# Fitting a nanobody to a helix-turn-helix protein

An aspartate on one helix of the target, a TFIIEalpha/SarR/Rpc3 HTH domain-containing protein, sits where two loops of a nanobody meet. All structures and outcomes here are model predictions, untested by experiment.

Target: MKKLFVKALINVFGMDKEDAVAVARTVENVFDGKEEVEDMSIDKHVRSLFYELHRERLLKLRREEYKKKGKYIRKYYWSFNYEAIREEAYREHKEDEYRIYHRLPESAWLVHSYTT

Starting nanobody: EVQLLESGGGEVQPGGSLRLSCAASGFYVEFRLMSWYRQAPGKQREWVSTINLAGRTYYAESVKGRFTISRDNAKNTLYLQMSSLRAEDTAVYYCAAIARLRTSGRHVSPSFWDYWGQGTLVTVKP

Predicted complex (target, then binder):
Amino acid sequence: MKKLFVKALINVFGMDKEDAVAVARTVENVFDGKEEVEDMSIDKHVRSLFYELHRERLLKLRREEYKKKGKYIRKYYWSFNYEAIREEAYREHKEDEYRIYHRLPESAWLVHSYTT
Amino acid sequence: EVQLLESGGGEVQPGGSLRLSCAASGFYVEFRLMSWYRQAPGKQREWVSTINLAGRTYYAESVKGRFTISRDNAKNTLYLQMSSLRAEDTAVYYCAAIARLRTSGRHVSPSFWDYWGQGTLVTVKP
């Protein structure tokens, strides 16, 4: 999933690979192997990144509402949108296909898949 | 609202040093491609340096080895450390940022950047 998330970041945002890796590492450190993280537990500056990723559908935001000690509590939880990440990572992108494979020694098997 | 506020300009003798600052608000410098440009009187705005999200730095050939771009994520501030200054470095210096979460340190066209500061004047005496 980390490799797919990096690929999705490259395709969605036009990032250089090293930047996509840095962003992915930041996000994965927040999740720390968990499936969900509570919005209020995330540092303010990282939360701003999460909202940008959410705008592009790479993260999901889920709401819970319940009553505790006579008060109504509303909590929000972040998770990876694996379907969208997979979709964006496998999107046929002329730039990535050409640059990666046309430079590889064994790339004679290169699969042609171009979109315009 | 996005704002970029440069400071640190002034007059300096040839061979001197200055440190420029660009205080950012409305976004976090850690998550944006950011750059310095300069504009001498009667000339077009010229790319000076870029720092990407991963912290890799890029420099125009004319300033390589003399200028250092950096950032302080905690202070949300971009810096340009200038040394061995020359008369041809005299210009108004601008910081710039892109609106989206994206990067390429190879973009030097001024039209690539969405946000600009007001500029700070650096004068290197003849």

Numbering is sequential along each chain, without an antibody scheme, which makes that aspartate Asp19. Each candidate swaps binder residues in the incumbent, the best design so far, and is compared with it.

## G105K

Problem: Gly105, in the binder's CDR3 loop, grazes target Asp16. In the model, does G105K tighten or loosen the complex?

Solution: It tightens the modelled complex and is carried forward. Lysine also just brushes Asp16, and binder Ala54 stops packing against target Asp19. Attraction between opposite charges may help, but the contacts do not explain the gain.

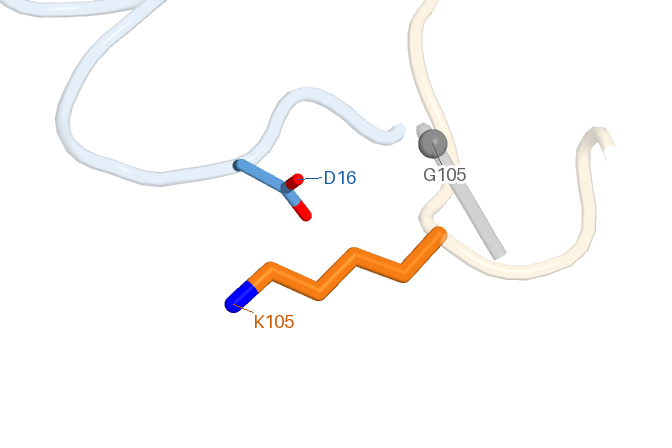
G105K beside target Asp16, with the old residue gray, the new one orange and the target blue. Throughout, dashed lines are the polar contacts of just the one model drawn; the text goes by what most predictions agree on, which may be fewer bonds.

## R32F

Problem: Arg32 in CDR1 forms a salt bridge with target Glu52. Would R32F be preferred over the incumbent?

Solution: No, the incumbent is predicted to bind far better. The candidate has no reliable pose, probably because phenylalanine cannot pair with a carboxylate.

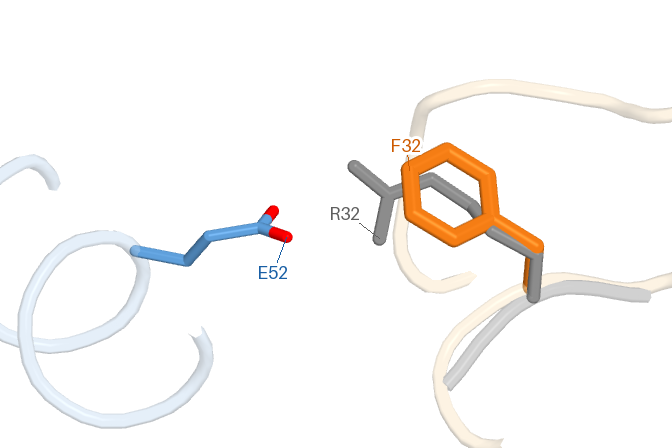
R32F overlaid on the earlier pose, near target Glu52.

## F31H

Problem: Phe31 in CDR1 rests against target Thr26, His45 and Leu49. Is F31H an upgrade for binding?

Solution: Yes, it is a predicted upgrade and becomes the incumbent. Histidine retains His45 and Leu49 while losing Thr26. A smaller, more polar ring may suit this partly polar surface.

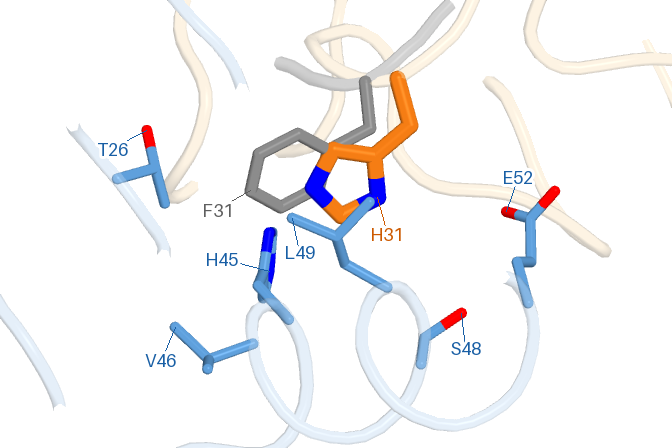
F31H among target Thr26, His45, Ser48 and Leu49.

## L53P and R100G

Problem: Leu53 in CDR2 packs against target Asp19 and hydrogen-bonds to it through its backbone, while Arg100 in CDR3 has no stable partner. Do L53P and R100G together tighten or loosen the complex?

Solution: They greatly loosen the modelled complex, leaving its pose uncertain. Proline lacks a backbone amide hydrogen to offer Asp19, making it a suspect, though neither swap is isolated.

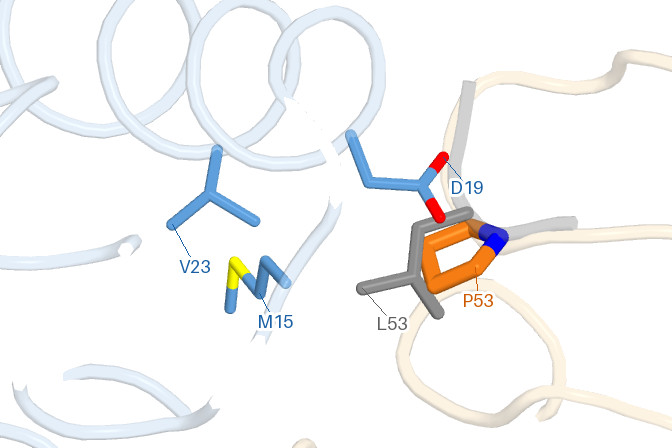
L53P overlaid on the earlier pose, near target Met15, Asp19 and Val23.

## R56K

Problem: Arg56 in CDR2 lies against target Glu18 and forms a salt bridge with it. Would R56K be preferred for engaging the target?

Solution: No; predicted binding is about equal, so arginine stays. Lysine keeps the packing but loses the bridge. The pose shifts and binder Arg100 gains a hydrogen bond to the backbone of target Val12, possibly compensating.

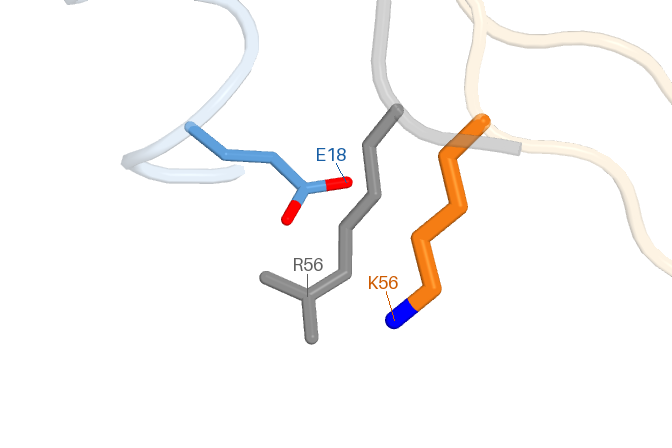
R56K beside target Glu18.

## R106D

Problem: Arg106 in CDR3 makes no lasting target contact. Is the charge reversal R106D an upgrade?

Solution: No, it is a predicted sideways move and is not kept. Although the pose shifts, aspartate finds no partner either, suggesting that charge matters little here.

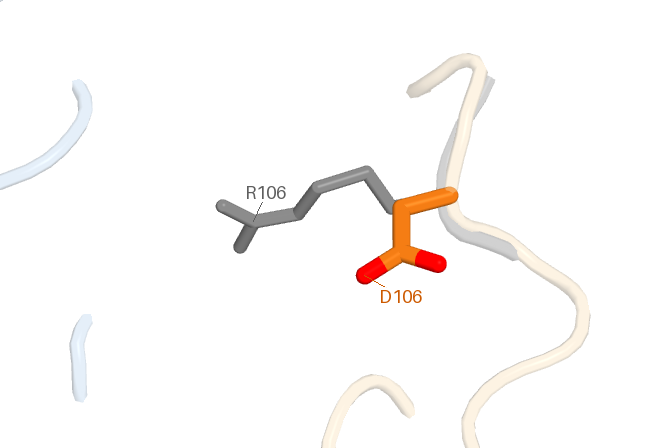
R106D, with no target residue close enough to draw.

## Y28T

Problem: Tyr28 in CDR1 lies across target Lys44, His45 and Ser48. Does Y28T tighten or loosen the complex?

Solution: It loosens the modelled complex sharply, and the binder cannot be placed with confidence. Threonine keeps a hydroxyl but presumably cannot cover the helix as the ring does.

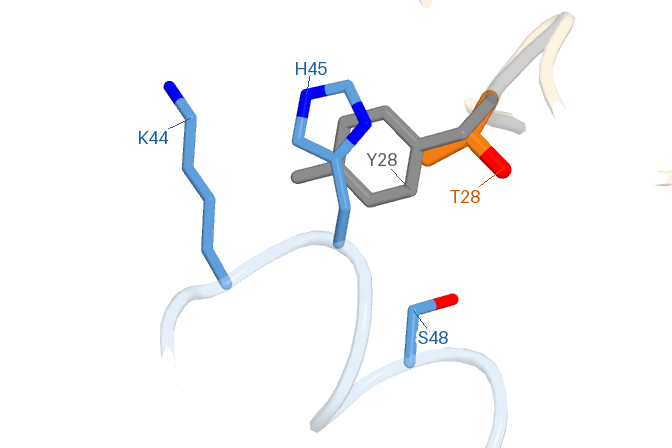
Y28T overlaid on the earlier pose, near target Lys44, His45 and Ser48.

## L53N

Problem: Binder Leu53 meets target Asp19 through packing and a backbone hydrogen bond. Would L53N be preferred?

Solution: No, the incumbent is expected to bind far better. No dependable pose emerges. Asparagine retains the backbone amide, so leucine's shape or hydrophobicity probably matters too.

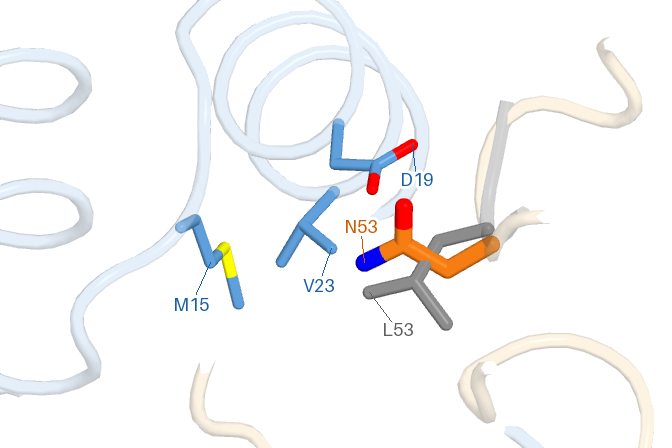
L53N overlaid on the earlier pose, near target Met15, Asp19 and Val23.

## R32H

Problem: Binder Arg32 pairs its charge with target Glu52. Is R32H an upgrade?

Solution: No, it is a large predicted downgrade, without a settled pose. Histidine is shorter and mostly neutral, so, like phenylalanine, it probably cannot sustain the salt bridge.

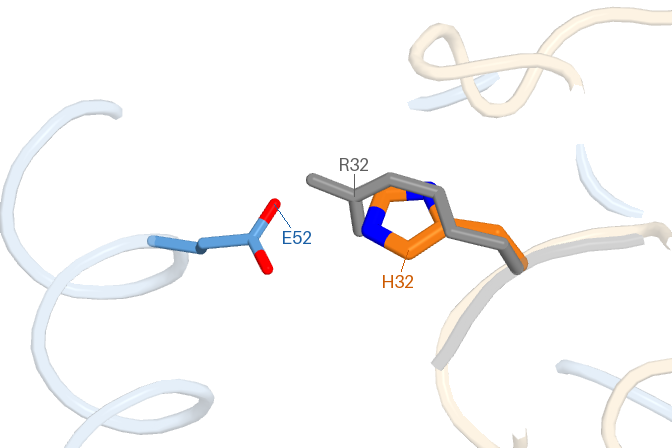
R32H overlaid on the earlier pose, near target Glu52.

## T103V

Problem: Thr103 in CDR3 hydrogen-bonds to the backbone of target Asp16 and packs against Asp19. Does T103V tighten or loosen the complex?

Solution: It loosens the modelled complex considerably. Valine loses both contacts and leans on target Met15, while binder Glu30 picks up target His45. Since valine and threonine are similar in shape, the missing hydroxyl is the likely cause.

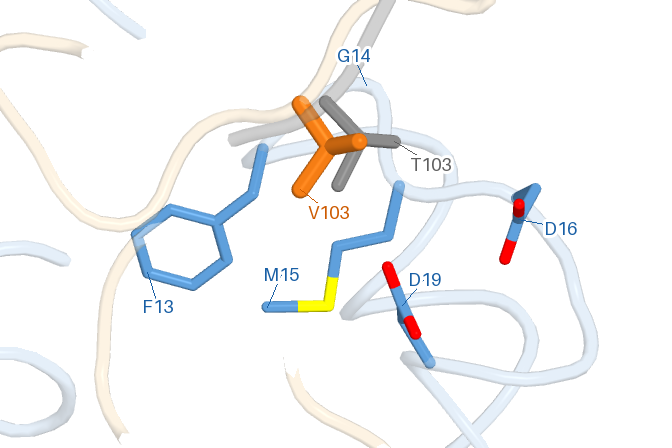
T103V among target Gly14, Met15, Asp16 and Asp19.

## L101P and T103M

Problem: In CDR3, Leu101 nestles against target Phe13, Met15 and Leu49, while Thr103 engages target Asp16 and Asp19. Would L101P with T103M be preferred?

Solution: No, predicted binding strongly favors the incumbent. The candidate's placement is unclear. Lost hydrophobic packing, a constrained backbone or the absent hydroxyl could each contribute.

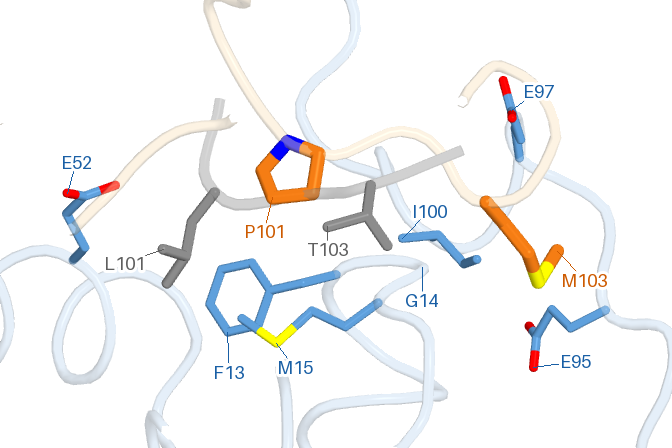
L101P and T103M overlaid on the earlier pose, near target Phe13, Gly14, Met15 and Glu52.

## R100G and K105G

Problem: Neither Arg100 nor Lys105 in the incumbent's CDR3 touches the target consistently. Is R100G with K105G an upgrade?

Solution: Yes, it is a large predicted upgrade, and both swaps are kept. The pose shifts, with Gly100 grazing target Glu52 and the restored Gly105 lacking a steady partner. Binder Thr103 and Ser104 gain backbone-to-backbone hydrogen bonds with target Gly14, and binder Glu30 packs against target His45.

A less bulky, more flexible loop may settle closer to the target. Lys105 helps in the starting design, so its effect may depend on context, and neither swap can take sole credit here.

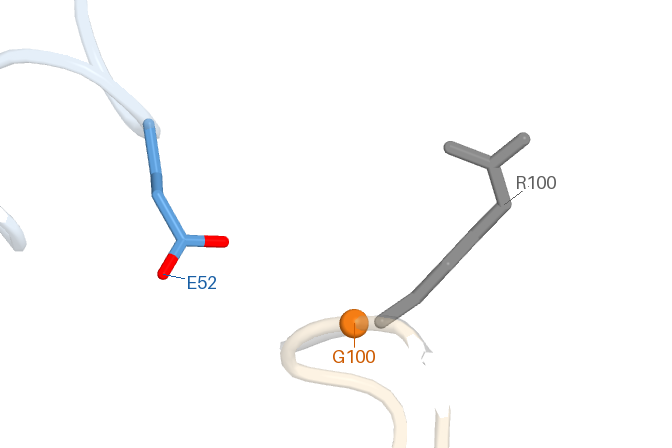
R100G near target Glu52, with the old binder overlaid on the new pose.

## L53H

Problem: Binder Leu53 still packs against target Asp19 and bonds to it through its backbone. Does L53H tighten or loosen the complex?

Solution: It loosens the modelled complex greatly, with no trustworthy pose. Together with the proline and asparagine candidates, this suggests a need for both an aliphatic side chain and a free backbone amide.

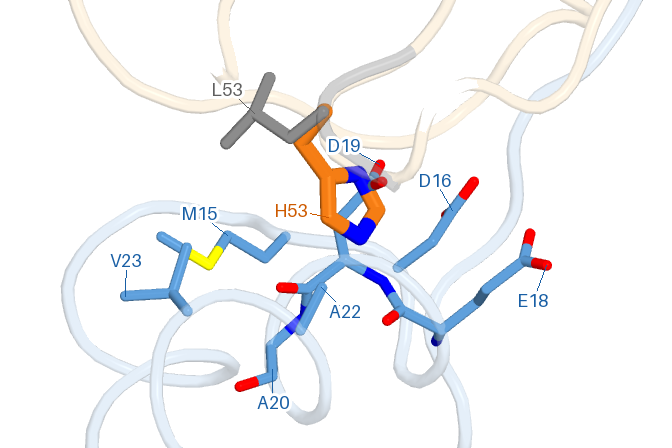
L53H overlaid on the earlier pose, near target Met15, Asp19, Ala22 and Val23.

## A54K and V108Y

Problem: Ala54 in CDR2 touches target Glu18 and makes a backbone hydrogen bond to Asp19, while Val108 in CDR3 has no regular partner. Would A54K with V108Y be preferred?

Solution: No, the incumbent is predicted to bind far better. The pose is unresolved. Lysine may crowd the target helix despite its favorable charge, but tyrosine could also be responsible.

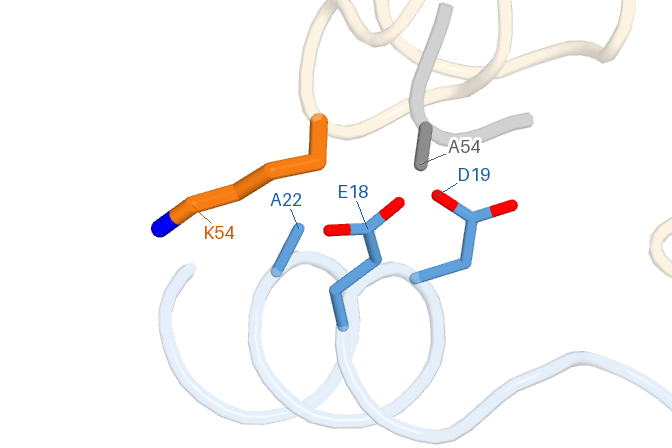
A54K beside target Glu18, Asp19 and Ala22.

## V108M

Problem: Binder Val108 has no persistent contact with the target. Is V108M an upgrade?

Solution: No, the model makes it a sideways move, and valine stays. The pose shifts, but methionine also goes unpartnered. This tolerance hints that A54K drives the previous loss, without clearing tyrosine.

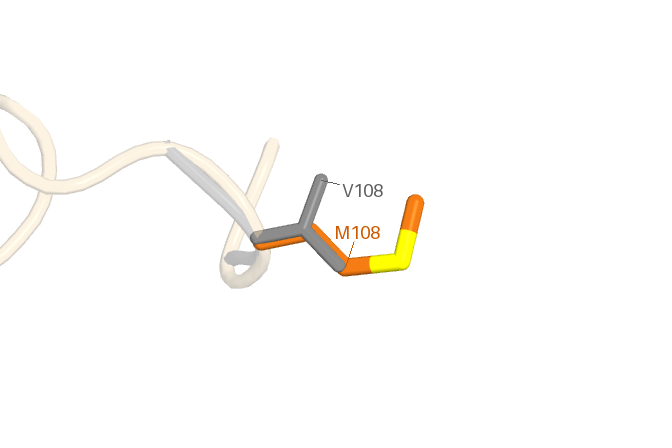
V108M, with no target residue close enough to draw.

## L101R

Problem: Binder Leu101 now packs against target Phe13, Met15, Leu49 and Glu52. Does L101R tighten or loosen the complex?

Solution: It loosens the modelled complex severely, and no clear pose remains. Even with Glu52 nearby, putting a charge into this largely hydrophobic patch is probably costly.

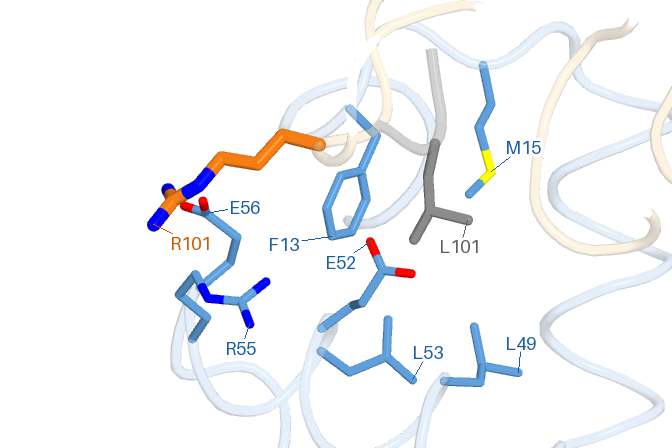
L101R overlaid on the earlier pose, near target Phe13, Met15, Leu49 and Glu52.

## Y28L

Problem: Binder Tyr28 still covers target Lys44, His45 and Ser48. Would Y28L be preferred?

Solution: No, the incumbent's computed binding is far better. The candidate lacks a convincing pose. With neither leucine nor threonine substituting, tyrosine's broad ring and reach appear important.

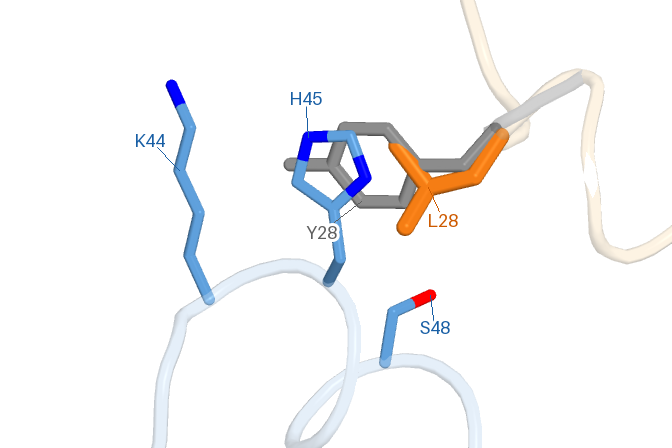
Y28L overlaid on the earlier pose, near target Lys44, His45 and Ser48.

## L101I

Problem: Binder Leu101 sits among target Phe13, Met15, Leu49 and Glu52. Is L101I, a swap between isomers, an upgrade?

Solution: No, it is a large predicted downgrade, with the pose in doubt. Isoleucine is similarly hydrophobic but branches nearer the backbone, so shape seems to count as well.

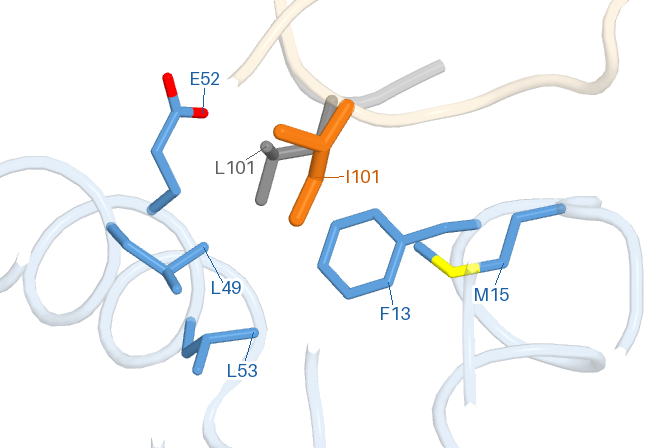
L101I among target Phe13, Met15, Leu49, Glu52 and Leu53.

## What the target wants

The best design differs from the start by F31H and R100G, and is predicted to bind far better, with a confidently modelled interface.

Final nanobody: EVQLLESGGGEVQPGGSLRLSCAASGFYVEHRLMSWYRQAPGKQREWVSTINLAGRTYYAESVKGRFTISRDNAKNTLYLQMSSLRAEDTAVYYCAAIAGLRTSGRHVSPSFWDYWGQGTLVTVKP

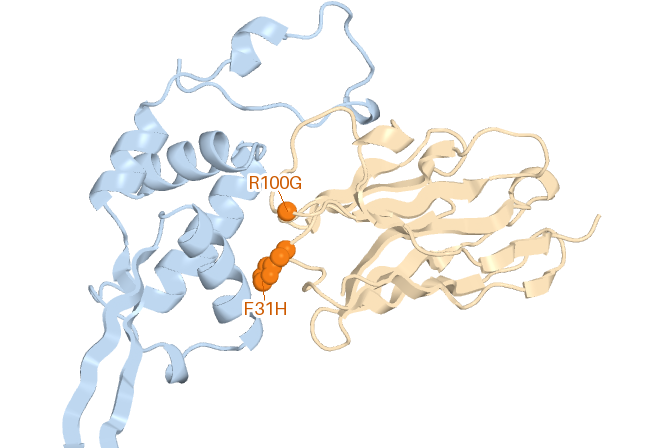
The final complex, target pale blue and binder pale orange, with the F31H and R100G sites as orange spheres.

In CDR1, the predictions favor rings against the target helix bearing His45: tyrosine at 28, and histidine over phenylalanine at 31. Binder Glu30 adds a hydrogen bond to that target histidine, and Arg32 supplies a long, positive side chain for target Glu52.

In CDR2, they favor keeping Asn52, Leu53 and Ala54, which hydrogen-bond to target Asp19, the latter two through their backbones. Arginine or lysine at 56 serves about equally against target Glu18.

In CDR3, they favor leucine at 101 for the patch formed by target Phe13, Met15 and Leu49, and threonine's hydroxyl at 103 for target Asp16 and Asp19. Glycines at 100 and 105 together accompany backbone pairing with target Gly14, while binder positions 106 and 108 tolerate some change.

The predictions argue against removing the ring at 28, the charge at 32 or the hydroxyl at 103, and against replacing Leu53 or Leu101, even with a residue of similar size.